# A nanobody against a Chryseobacterium immunity protein

Our starting design was a nanobody of 122 residues, and its target was an Immunity protein 35 domain-containing protein from Chryseobacterium. Every structure and binding effect I describe was computed, not measured.

The target sequence: MLNNEKMDKIAERYVKKISENINVELIIPNDVIIDKSYGRIYFYGAKDYKKHRLAGNGPFLVRNDTGIVIPFGTAMDVDYYIKGYEDGTWKPASYGVWDPN

The starting nanobody: QVQLVESGGGLVQAGASLRLSCAASGSYDKSYSHSYGWYRQAPGKQRELVAAIFDRTGIPNYADSVKGRFTISRDRAKNMVYLQMNSLKPEDTAVYYCNFKEYFRTGTESSWGQGTQVTVSS

In silico complex, binder last:
């Protein structure tokens, strides 16, 4: 099982990859991270949000067993995705899932 | 408990602008982080996120459907949350709800306003 430090590093790598693709500096606020028995859920946004109005920057889960990143959507509240993921009523699109290995 | 009261809805033509306001009051455990947001629900659809803003950092996020058209903002001194809606389209027609969300270590909890109707005619 990955510890919090390793999951946080994966989260930073994921967000850095997005940041480079869109050419916008991004940050992960550290005070809204949600701990689950299966991993950690993170949010992110533009560092200079007055210059950059992001859309589609939904929260994402880093799995503690594999380090795989599961992006949630932005169309619904985060609780919709958490509940749906946990009870199997929502699944991520396979092309959005990121394996950091 | 946090109470939320929305205002500013109405009937407008496509292409028009509206500004929604949400007055927040009451108390919550300030040791937890929180966000304010706007959600909307059209007839026959699920309630969806429009925009949210983390109170401490001011970082916003937006649904793809409102990209570039809507702006969420926070007035901490007046305890107000705003949604500036520009270039309105008929598909923006919905009841808009103000949301307050607390972030606990293992989950979240929300408080909701009663909603304000926005109708955009073509």
């Amino acid at each position: 099982m990955l510890n919090n430090e390793k999951m946080d590093k994966i989260a930073e790598r994921y967000v850095k990859k997005i940041s480079e693709n869109i050419n916008v500096e991004l940050i992960i606020p550290n005070d809204v991270i949600i701990d689950k028995s299966y991993g950690r859920i993170y949010f992110y946004g533009a560092k200079d949000y007055k210059k950059h109005r992001l859309a589609g920057n939904g929260p994402f889960l880093v799995r503690n067993d594999t380090g795989i990143v599961i992006p949630f959507g932005t169309a619904m509240d985060v609780d919709y995705y958490i509940k749906g993921y946990e009870d199997g009523t929502w699944k991520p699109a396979s092309y959005g899932v990121w394996d950091p290995n | 408990q946090v109470q939320l009261v929305e205002s500013g809805g109405g009937l407008v033509q496509a292409g028009a602008s509206l500004r929604l306001s949400c007055a927040a009051s009451g108390s919550y455990d300030k040791s937890y982080s929180h966000s304010y947001g706007w959600y909307r629900q059209a007839p026959g659809k699920q309630r969806e996120l429009v925009a949210a803003i983390f109170d401490r950092t001011g970082i916003p996020n937006y649904a793809d459907s409102v990209k570039g058209r809507f702006t969420i903002s926070r007035d901490r001194a007046k305890n107000m949350v705003y949604l500036q809606m520009n270039s309105l389209k008929p598909e923006d027609t919905a009841v808009y709800y103000c949301n307050f969300k607390e972030y606990f270590r293992t989950g979240t909890e929300s408080s909701w306003g009663q909603g304000t109707q926005v109708t955009v005619s073509s």

Numbering runs sequentially along each chain rather than following an antibody scheme.

The nanobody sat mostly against loops. Its CDR2 covered the target's Ile27, Pro29, Val32, Phe43 and Tyr49, while CDR1 hydrogen-bonded to the target's Asp31. CDR3 ran along a short strand and reached the target's acidic Asp77 and Asp79. The framework joined in too, around the target's Arg53 to Gly56 and Ala75 to Asp77.

Each candidate was made from the best design so far, which I'll call the working design, and compared with it.

## The edge of CDR2 and the CDR3 contacts

We began with D55E, at a CDR2 aspartate that had no steady contact with the target. The variant looked like a better binder in the prediction and became the working design. Glu55 made no steady contact either, so the contacts don't explain the gain.

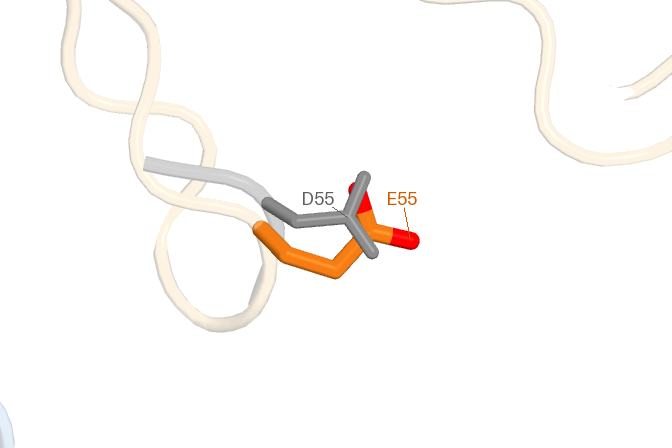
D55E, with no target residue near enough to draw; close-ups show old side chains in gray, new ones in orange and target residues in blue. These views use one predicted model apiece and draw its polar contacts as dashes; the text follows the consensus of the predictions, so the two can differ.

T108V changed a CDR3 threonine that hydrogen-bonded to the target's Asp79. After this swap, predicted binding was far looser, and no reliable complex emerged. Valine has nearly threonine's shape but no hydroxyl, so the hydrogen bond probably mattered.

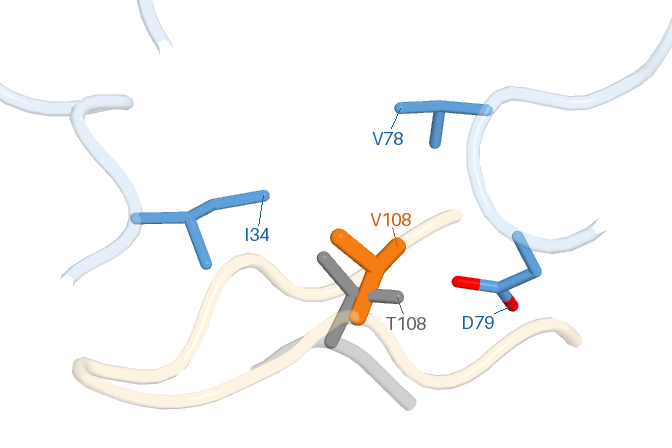
T108V beside the target's Ile34, Val78 and Asp79.

Y103M replaced a CDR3 ring that lay against the target's Val32 and Phe43. My reading of the prediction was that it weakened binding severely. The nanobody could not be placed with confidence, which suggests that a flexible, greasy chain was a poor substitute for a flat ring.

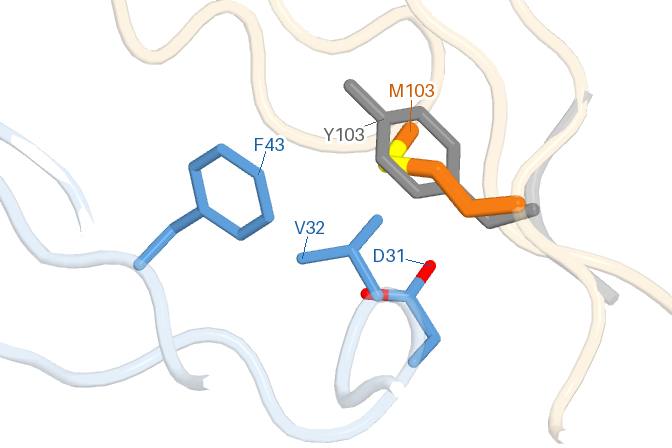
Y103M, overlaid on the earlier pose, with the target's Asp31, Val32 and Phe43.

## Around the target's Asp31 and Phe43

S33L/F54R/T57M changed CDR1 and CDR2 together. The binder's Ser33 had hydrogen-bonded to the target's Asp31, its Phe54 rested on the target's Pro29, Val32 and Phe43, and its Thr57 grazed the target's Pro29 and Tyr49. Predicted affinity was far lower, with no dependable pose. A charge on a hydrophobic patch is a plausible culprit, but no single swap can be blamed.

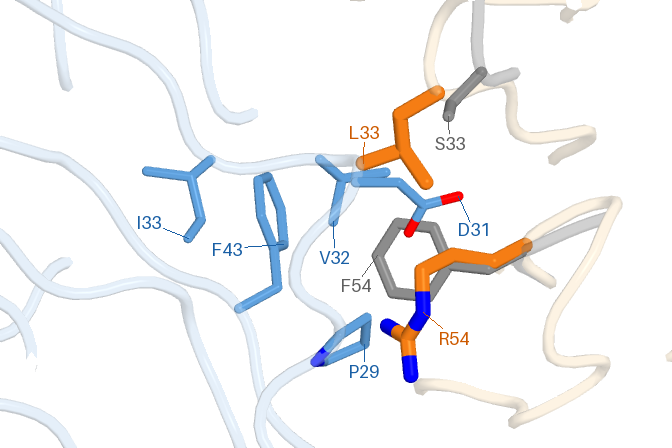
F54R and S33L, overlaid on the earlier pose, with the target's Pro29, Asp31, Val32 and Phe43.

I59E altered a CDR2 isoleucine nestled against the target's Ile27 and Gly45. Under this swap, the interface was expected to become much weaker, and its geometry was uncertain. A carboxylate would likely give up water there and get little in return.

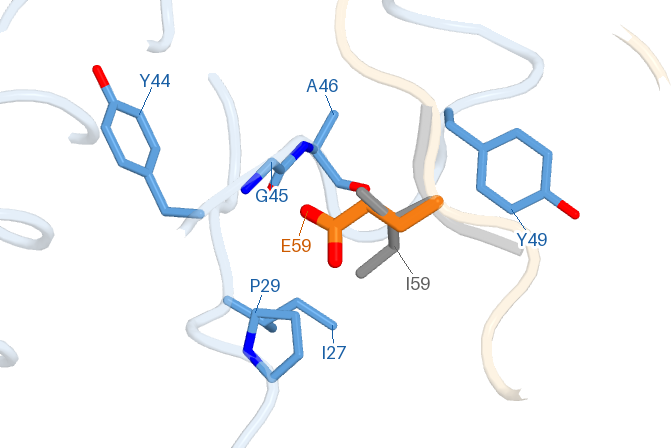
I59E, overlaid on the earlier pose, near the target's Ile27, Gly45 and Tyr49.

N61Y changed a CDR2 asparagine that only brushed the target's Asn57 and Thr74. This variant was predicted to bind better, and we carried it forward alongside D55E. The new ring reached the target's Phe43, and the binder's Leu49 gained contact with the target's Thr74. Tyrosine probably filled space that asparagine had left open beside an aromatic neighbour.

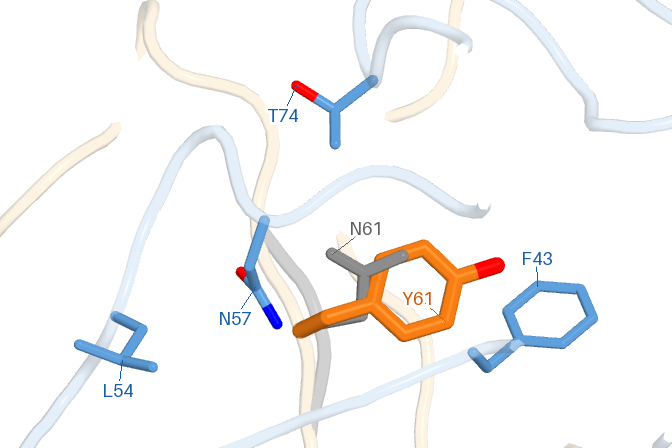
N61Y among the target's Phe43, Leu54, Asn57 and Thr74.

## The acidic patch and the CDR2 face

K101R exchanged a CDR3 lysine that formed salt bridges with the target's Asp77 and Asp79 and leaned on its Val78. In the model, the variant looked like a far worse binder. Arginine kept the salt bridges but not the Val78 contact. Elsewhere, the binder's Tyr39 lost its hydrogen bond to the target's Asp77, and its Leu49 and Phe54 lost touch with the target's Thr74 and Pro29, respectively. Apparently the charge suited the site, but the bulkier tip disturbed the fit.

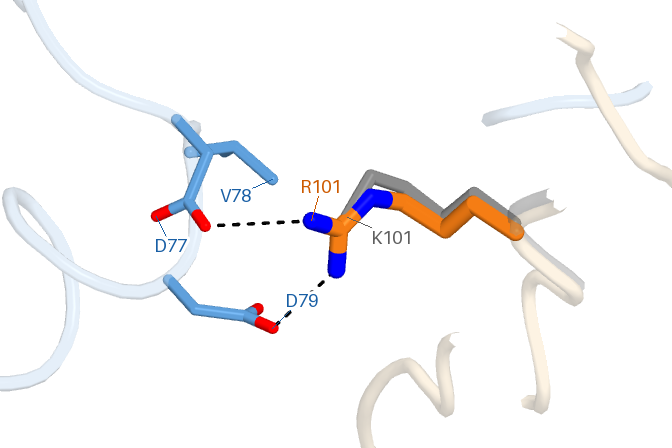
K101R facing the target's Asp77, Val78 and Asp79.

I59Y returned to the isoleucine that met the target's Ile27 and Gly45. After this swap, the nanobody was expected to bind much more loosely. Tyrosine touched the target's Pro29, Tyr44 and Gly45 and hydrogen-bonded to the backbone of the latter two, but left Ile27. The binder's Arg56 also lost a hydrogen bond to the target's Asn30, and its Lys101 slipped off the target's Val78. Together with the glutamate result, this suggests a site suited to a compact, nonpolar side chain.

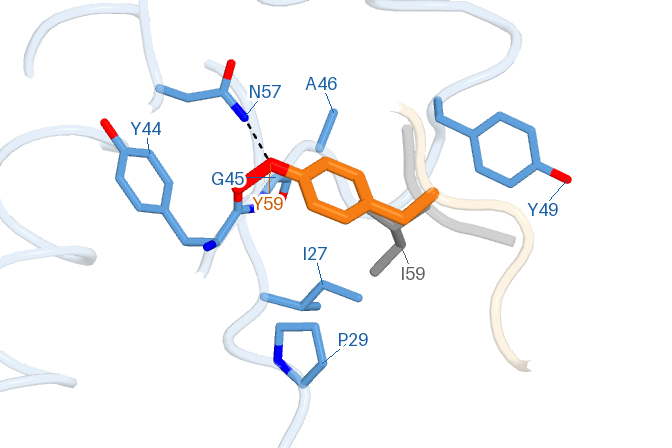
I59Y with the target's Ile27, Pro29, Tyr44 and Gly45.

F54W enlarged the CDR2 ring that sat on the target's Pro29, Val32 and Phe43. The prediction was that it weakened binding greatly. Tryptophan held on to Val32 and Phe43 but not Pro29. The binder's Ile59 traded the target's Gly45 for Tyr49, and its Arg56 lost the bond to the target's Asn30. I suspect the larger ring nudged the loop out of place.

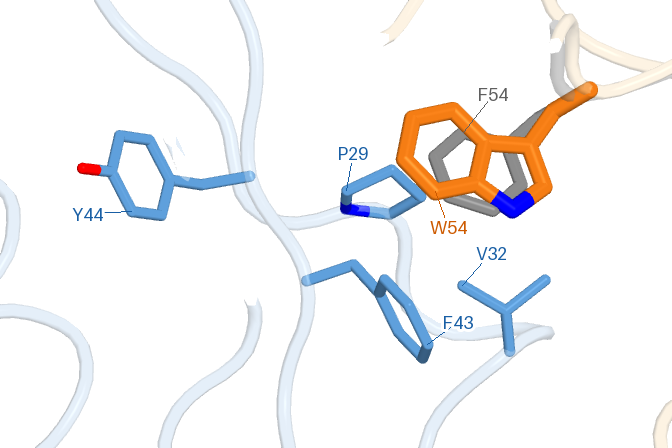
F54W against the target's Pro29, Val32, Phe43 and Tyr44.

In P60Y/Y61P/T106V, the binder's Pro60 had touched the target's Tyr49, its Tyr61 the target's Phe43, and its Thr106 had a backbone hydrogen bond to the target's Lys36. Computed affinity fell far below the working design's. The new Tyr60 and Val106 preserved their predecessors' contacts, but Pro61 merely skimmed the surface, and the binder's Arg56 lost its bond to the target's Asn30. Losing the ring against Phe43 may have contributed, though the swaps weren't separated.

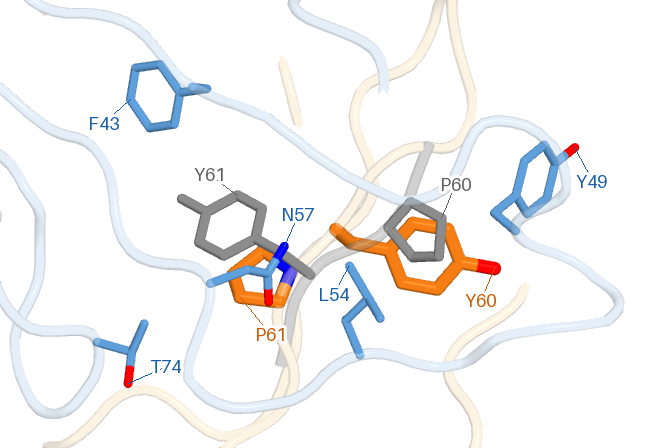
P60Y and Y61P near the target's Phe43, Tyr49, Leu54, Asn57 and Thr74.

F54Y added just a hydroxyl to the ring lying on the target's Pro29, Val32 and Phe43. Under this swap, the modelled interface became far weaker, and no convincing pose was found. The patch seemed to accept neither extra bulk nor a polar tip.

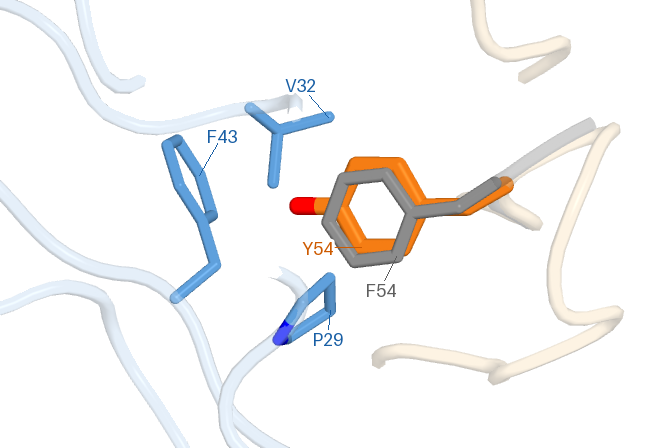
F54Y with the target's Pro29, Val32 and Phe43.

## CDR1 and the target's strand

S33E/G58L/Y61F changed the binder's serine bonded to the target's Asp31, a glycine that just reached the target's Tyr49, and the tyrosine on the target's Phe43. This variant was predicted to bind far worse, with no trustworthy placement. Glutamate might have repelled Asp31, or leucine might have strained the loop. We couldn't tell whether Y61F did any harm itself.

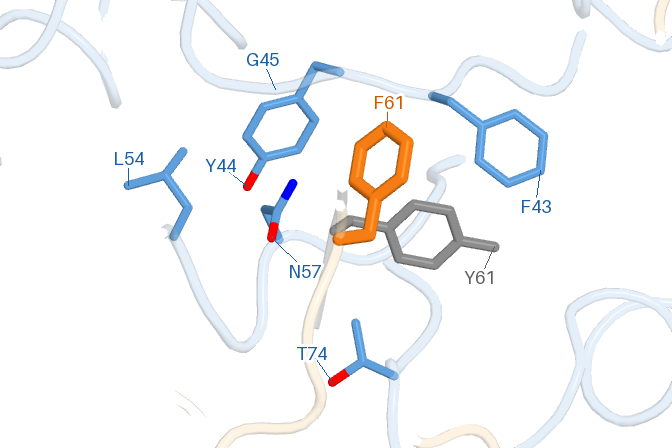
Y61F, overlaid on the earlier pose, near the target's Phe43, Leu54, Asn57 and Thr74.

R105W replaced a CDR3 arginine that lay against the target's Asp35 and paired with it backbone to backbone. The variant looked like a much poorer binder in the calculation, and its pose was unresolved. Tryptophan can make the same backbone bond, so the loss of positive charge near the aspartate, or the rigid bulk, is a likelier cause.

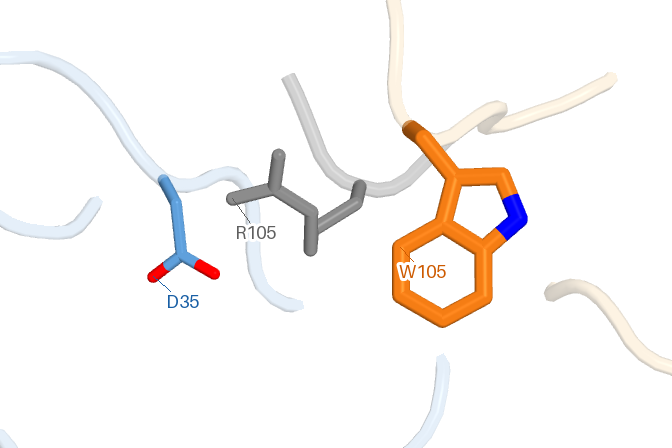
R105W, overlaid on the earlier pose, beside the target's Asp35.

S33G/F104L/G107S changed the binder's serine on the target's Asp31, along with two CDR3 residues that lightly touched the target's Ile33 and Ile34, respectively. After these swaps, the nanobody was predicted to bind tighter, and all three entered the working design. Gly33 bonded to Asp31 backbone to backbone, Leu104 had no steady contact, and Ser107 still only grazed Ile34. The binder's Tyr61 gained the target's Thr74 and its Tyr103 gained the target's Ile34, while contacts from its Tyr62 to the target's Arg53 and its Lys101 to the target's Val78 faded. The loops may have settled more snugly, but the credit belongs to the set.

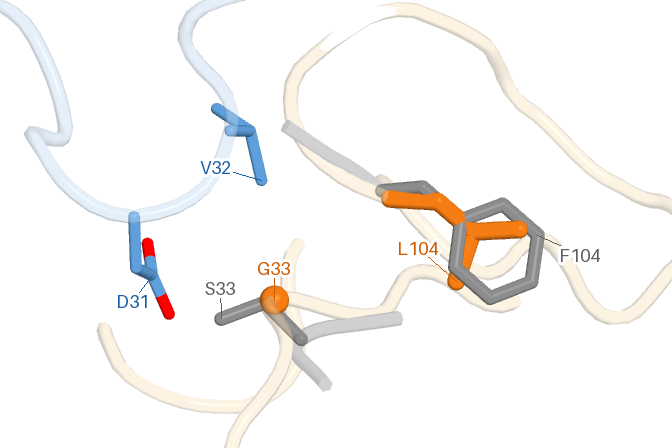
S33G and F104L with the target's Asp31 and Val32.

## The hydrophobic patch and its rim

Y103I changed the CDR3 ring that now touched the target's Val32, Ile34 and Phe43. I took from the prediction that it weakened binding drastically. As with methionine, no reliable complex formed in the model, so hydrophobicity alone seemed insufficient.

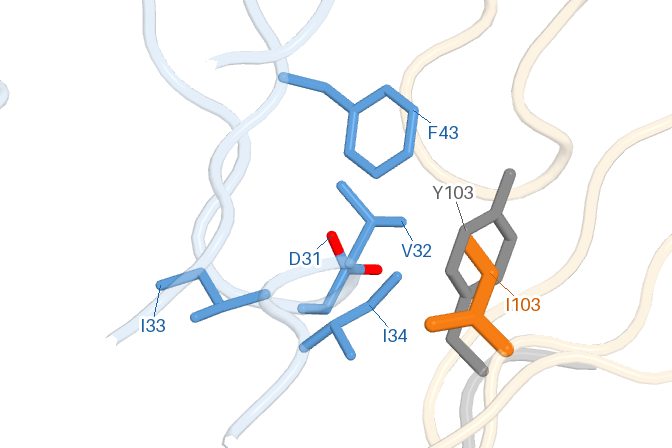
Y103I near the target's Val32, Ile34 and Phe43.

R56I/T57S/I59T altered much of CDR2. Its Arg56 had a salt bridge to the target's Asp31 and a hydrogen bond to Asn30, its Thr57 brushed the target's Pro29, and its Ile59 met the target's Ile27, Gly45 and Tyr49. Predicted affinity was much lower, and the pose was in doubt. Removing the salt bridge or making position 59 more polar could each explain that.

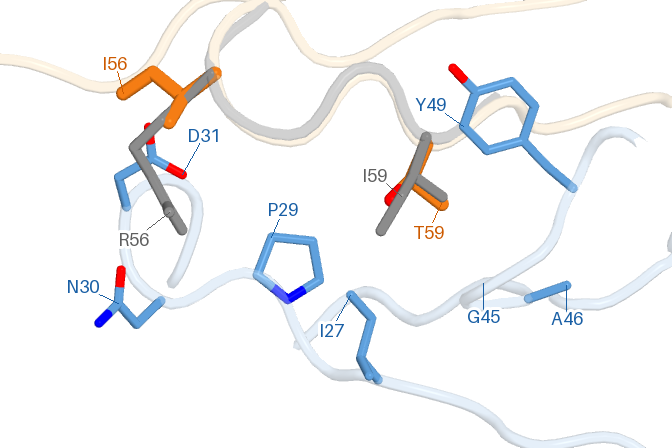
I59T and R56I, overlaid on the earlier pose, with the target's Ile27, Asn30, Asp31, Gly45 and Tyr49.

Y103F removed the hydroxyl from the ring on the target's Val32, Ile34 and Phe43. Under this swap, the predicted interface was about as strong as before, so we kept tyrosine. Phenylalanine made the same contacts. Set beside methionine and isoleucine, it suggests that the aromatic ring mattered and the hydroxyl was dispensable.

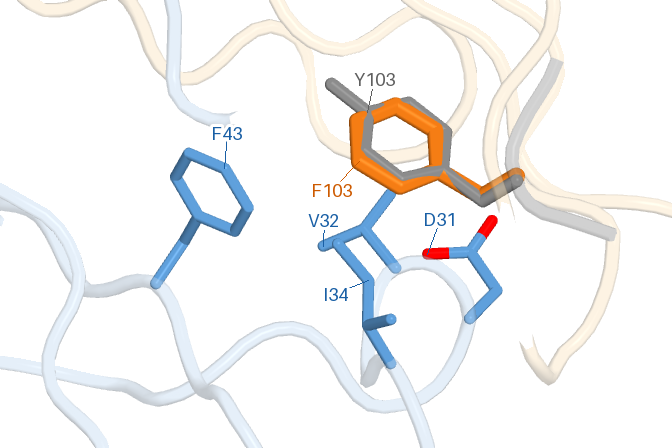
Y103F against the target's Asp31, Val32, Ile34 and Phe43.

F54S shrank the CDR2 ring, by now resting on the target's Val32 and Phe43. This variant was computed to bind far worse and had no well-defined pose. Serine probably left the patch uncovered. With larger, smaller and more polar replacements all faring poorly, phenylalanine seemed a close match.

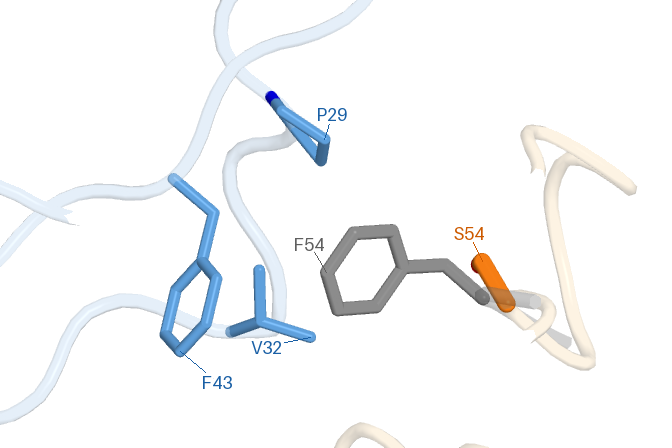
F54S with the target's Pro29, Val32 and Phe43.

Y32I changed a CDR1 tyrosine without any lasting target contact. The variant looked neither better nor worse in predicted binding, and we left it behind. Isoleucine made no steady contact either. The binder's Gly33 lost its bond to the target's Asp31 and its Tyr61 lost the target's Thr74, so those contacts may have been minor.

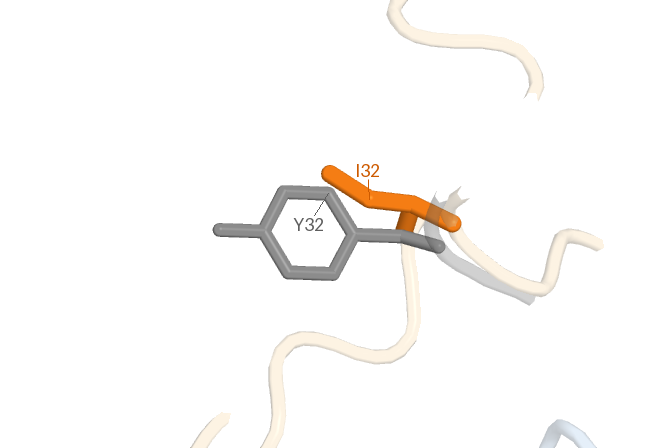
Y32I, with no target residue near enough to draw.

## The whole interface

The best design overall carried S33G/D55E/N61Y/F104L/G107S. It was predicted to bind far better than the starting nanobody, with a confidently modelled interface.

Its sequence: QVQLVESGGGLVQAGASLRLSCAASGSYDKSYGHSYGWYRQAPGKQRELVAAIFERTGIPYYADSVKGRFTISRDRAKNMVYLQMNSLKPEDTAVYYCNFKEYLRTSTESSWGQGTQVTVSS

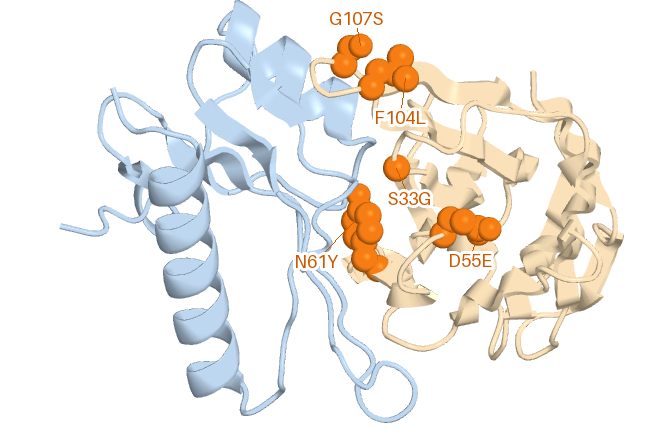
The final complex, with the target in pale blue, the binder in pale orange and the changed side chains as orange spheres.

So what did this target want? The predictions favored aromatic rings around its Val32 and Phe43: phenylalanine at binder position 54, tyrosine or phenylalanine at 103, and tyrosine at 61. Beside the target's Ile27 and Gly45, they favored a compact, nonpolar isoleucine at binder position 59.

Around that core, they favored polar partners for the target's aspartates: the binder's Lys101 for Asp77 and Asp79, the hydroxyl of its Thr108 for Asp79, and its Arg105 beside Asp35. The binder's Arg56 paired with the target's Asp31, though it was never changed alone. Framework residues, including the binder's Tyr39, Leu49, Tyr62 and Thr71, completed the modelled interface but went untested.

The predictions argued against charge or extra bulk at binder position 59, any tested departure from phenylalanine at 54, and nonaromatic side chains at 103. They also warned against trusting a swap because it looks conservative: K101R, T108V and F54Y each carried a large predicted cost. The favored changes lay where the starting side chain had touched the target lightly or not at all, apart from S33G, which came as part of a set.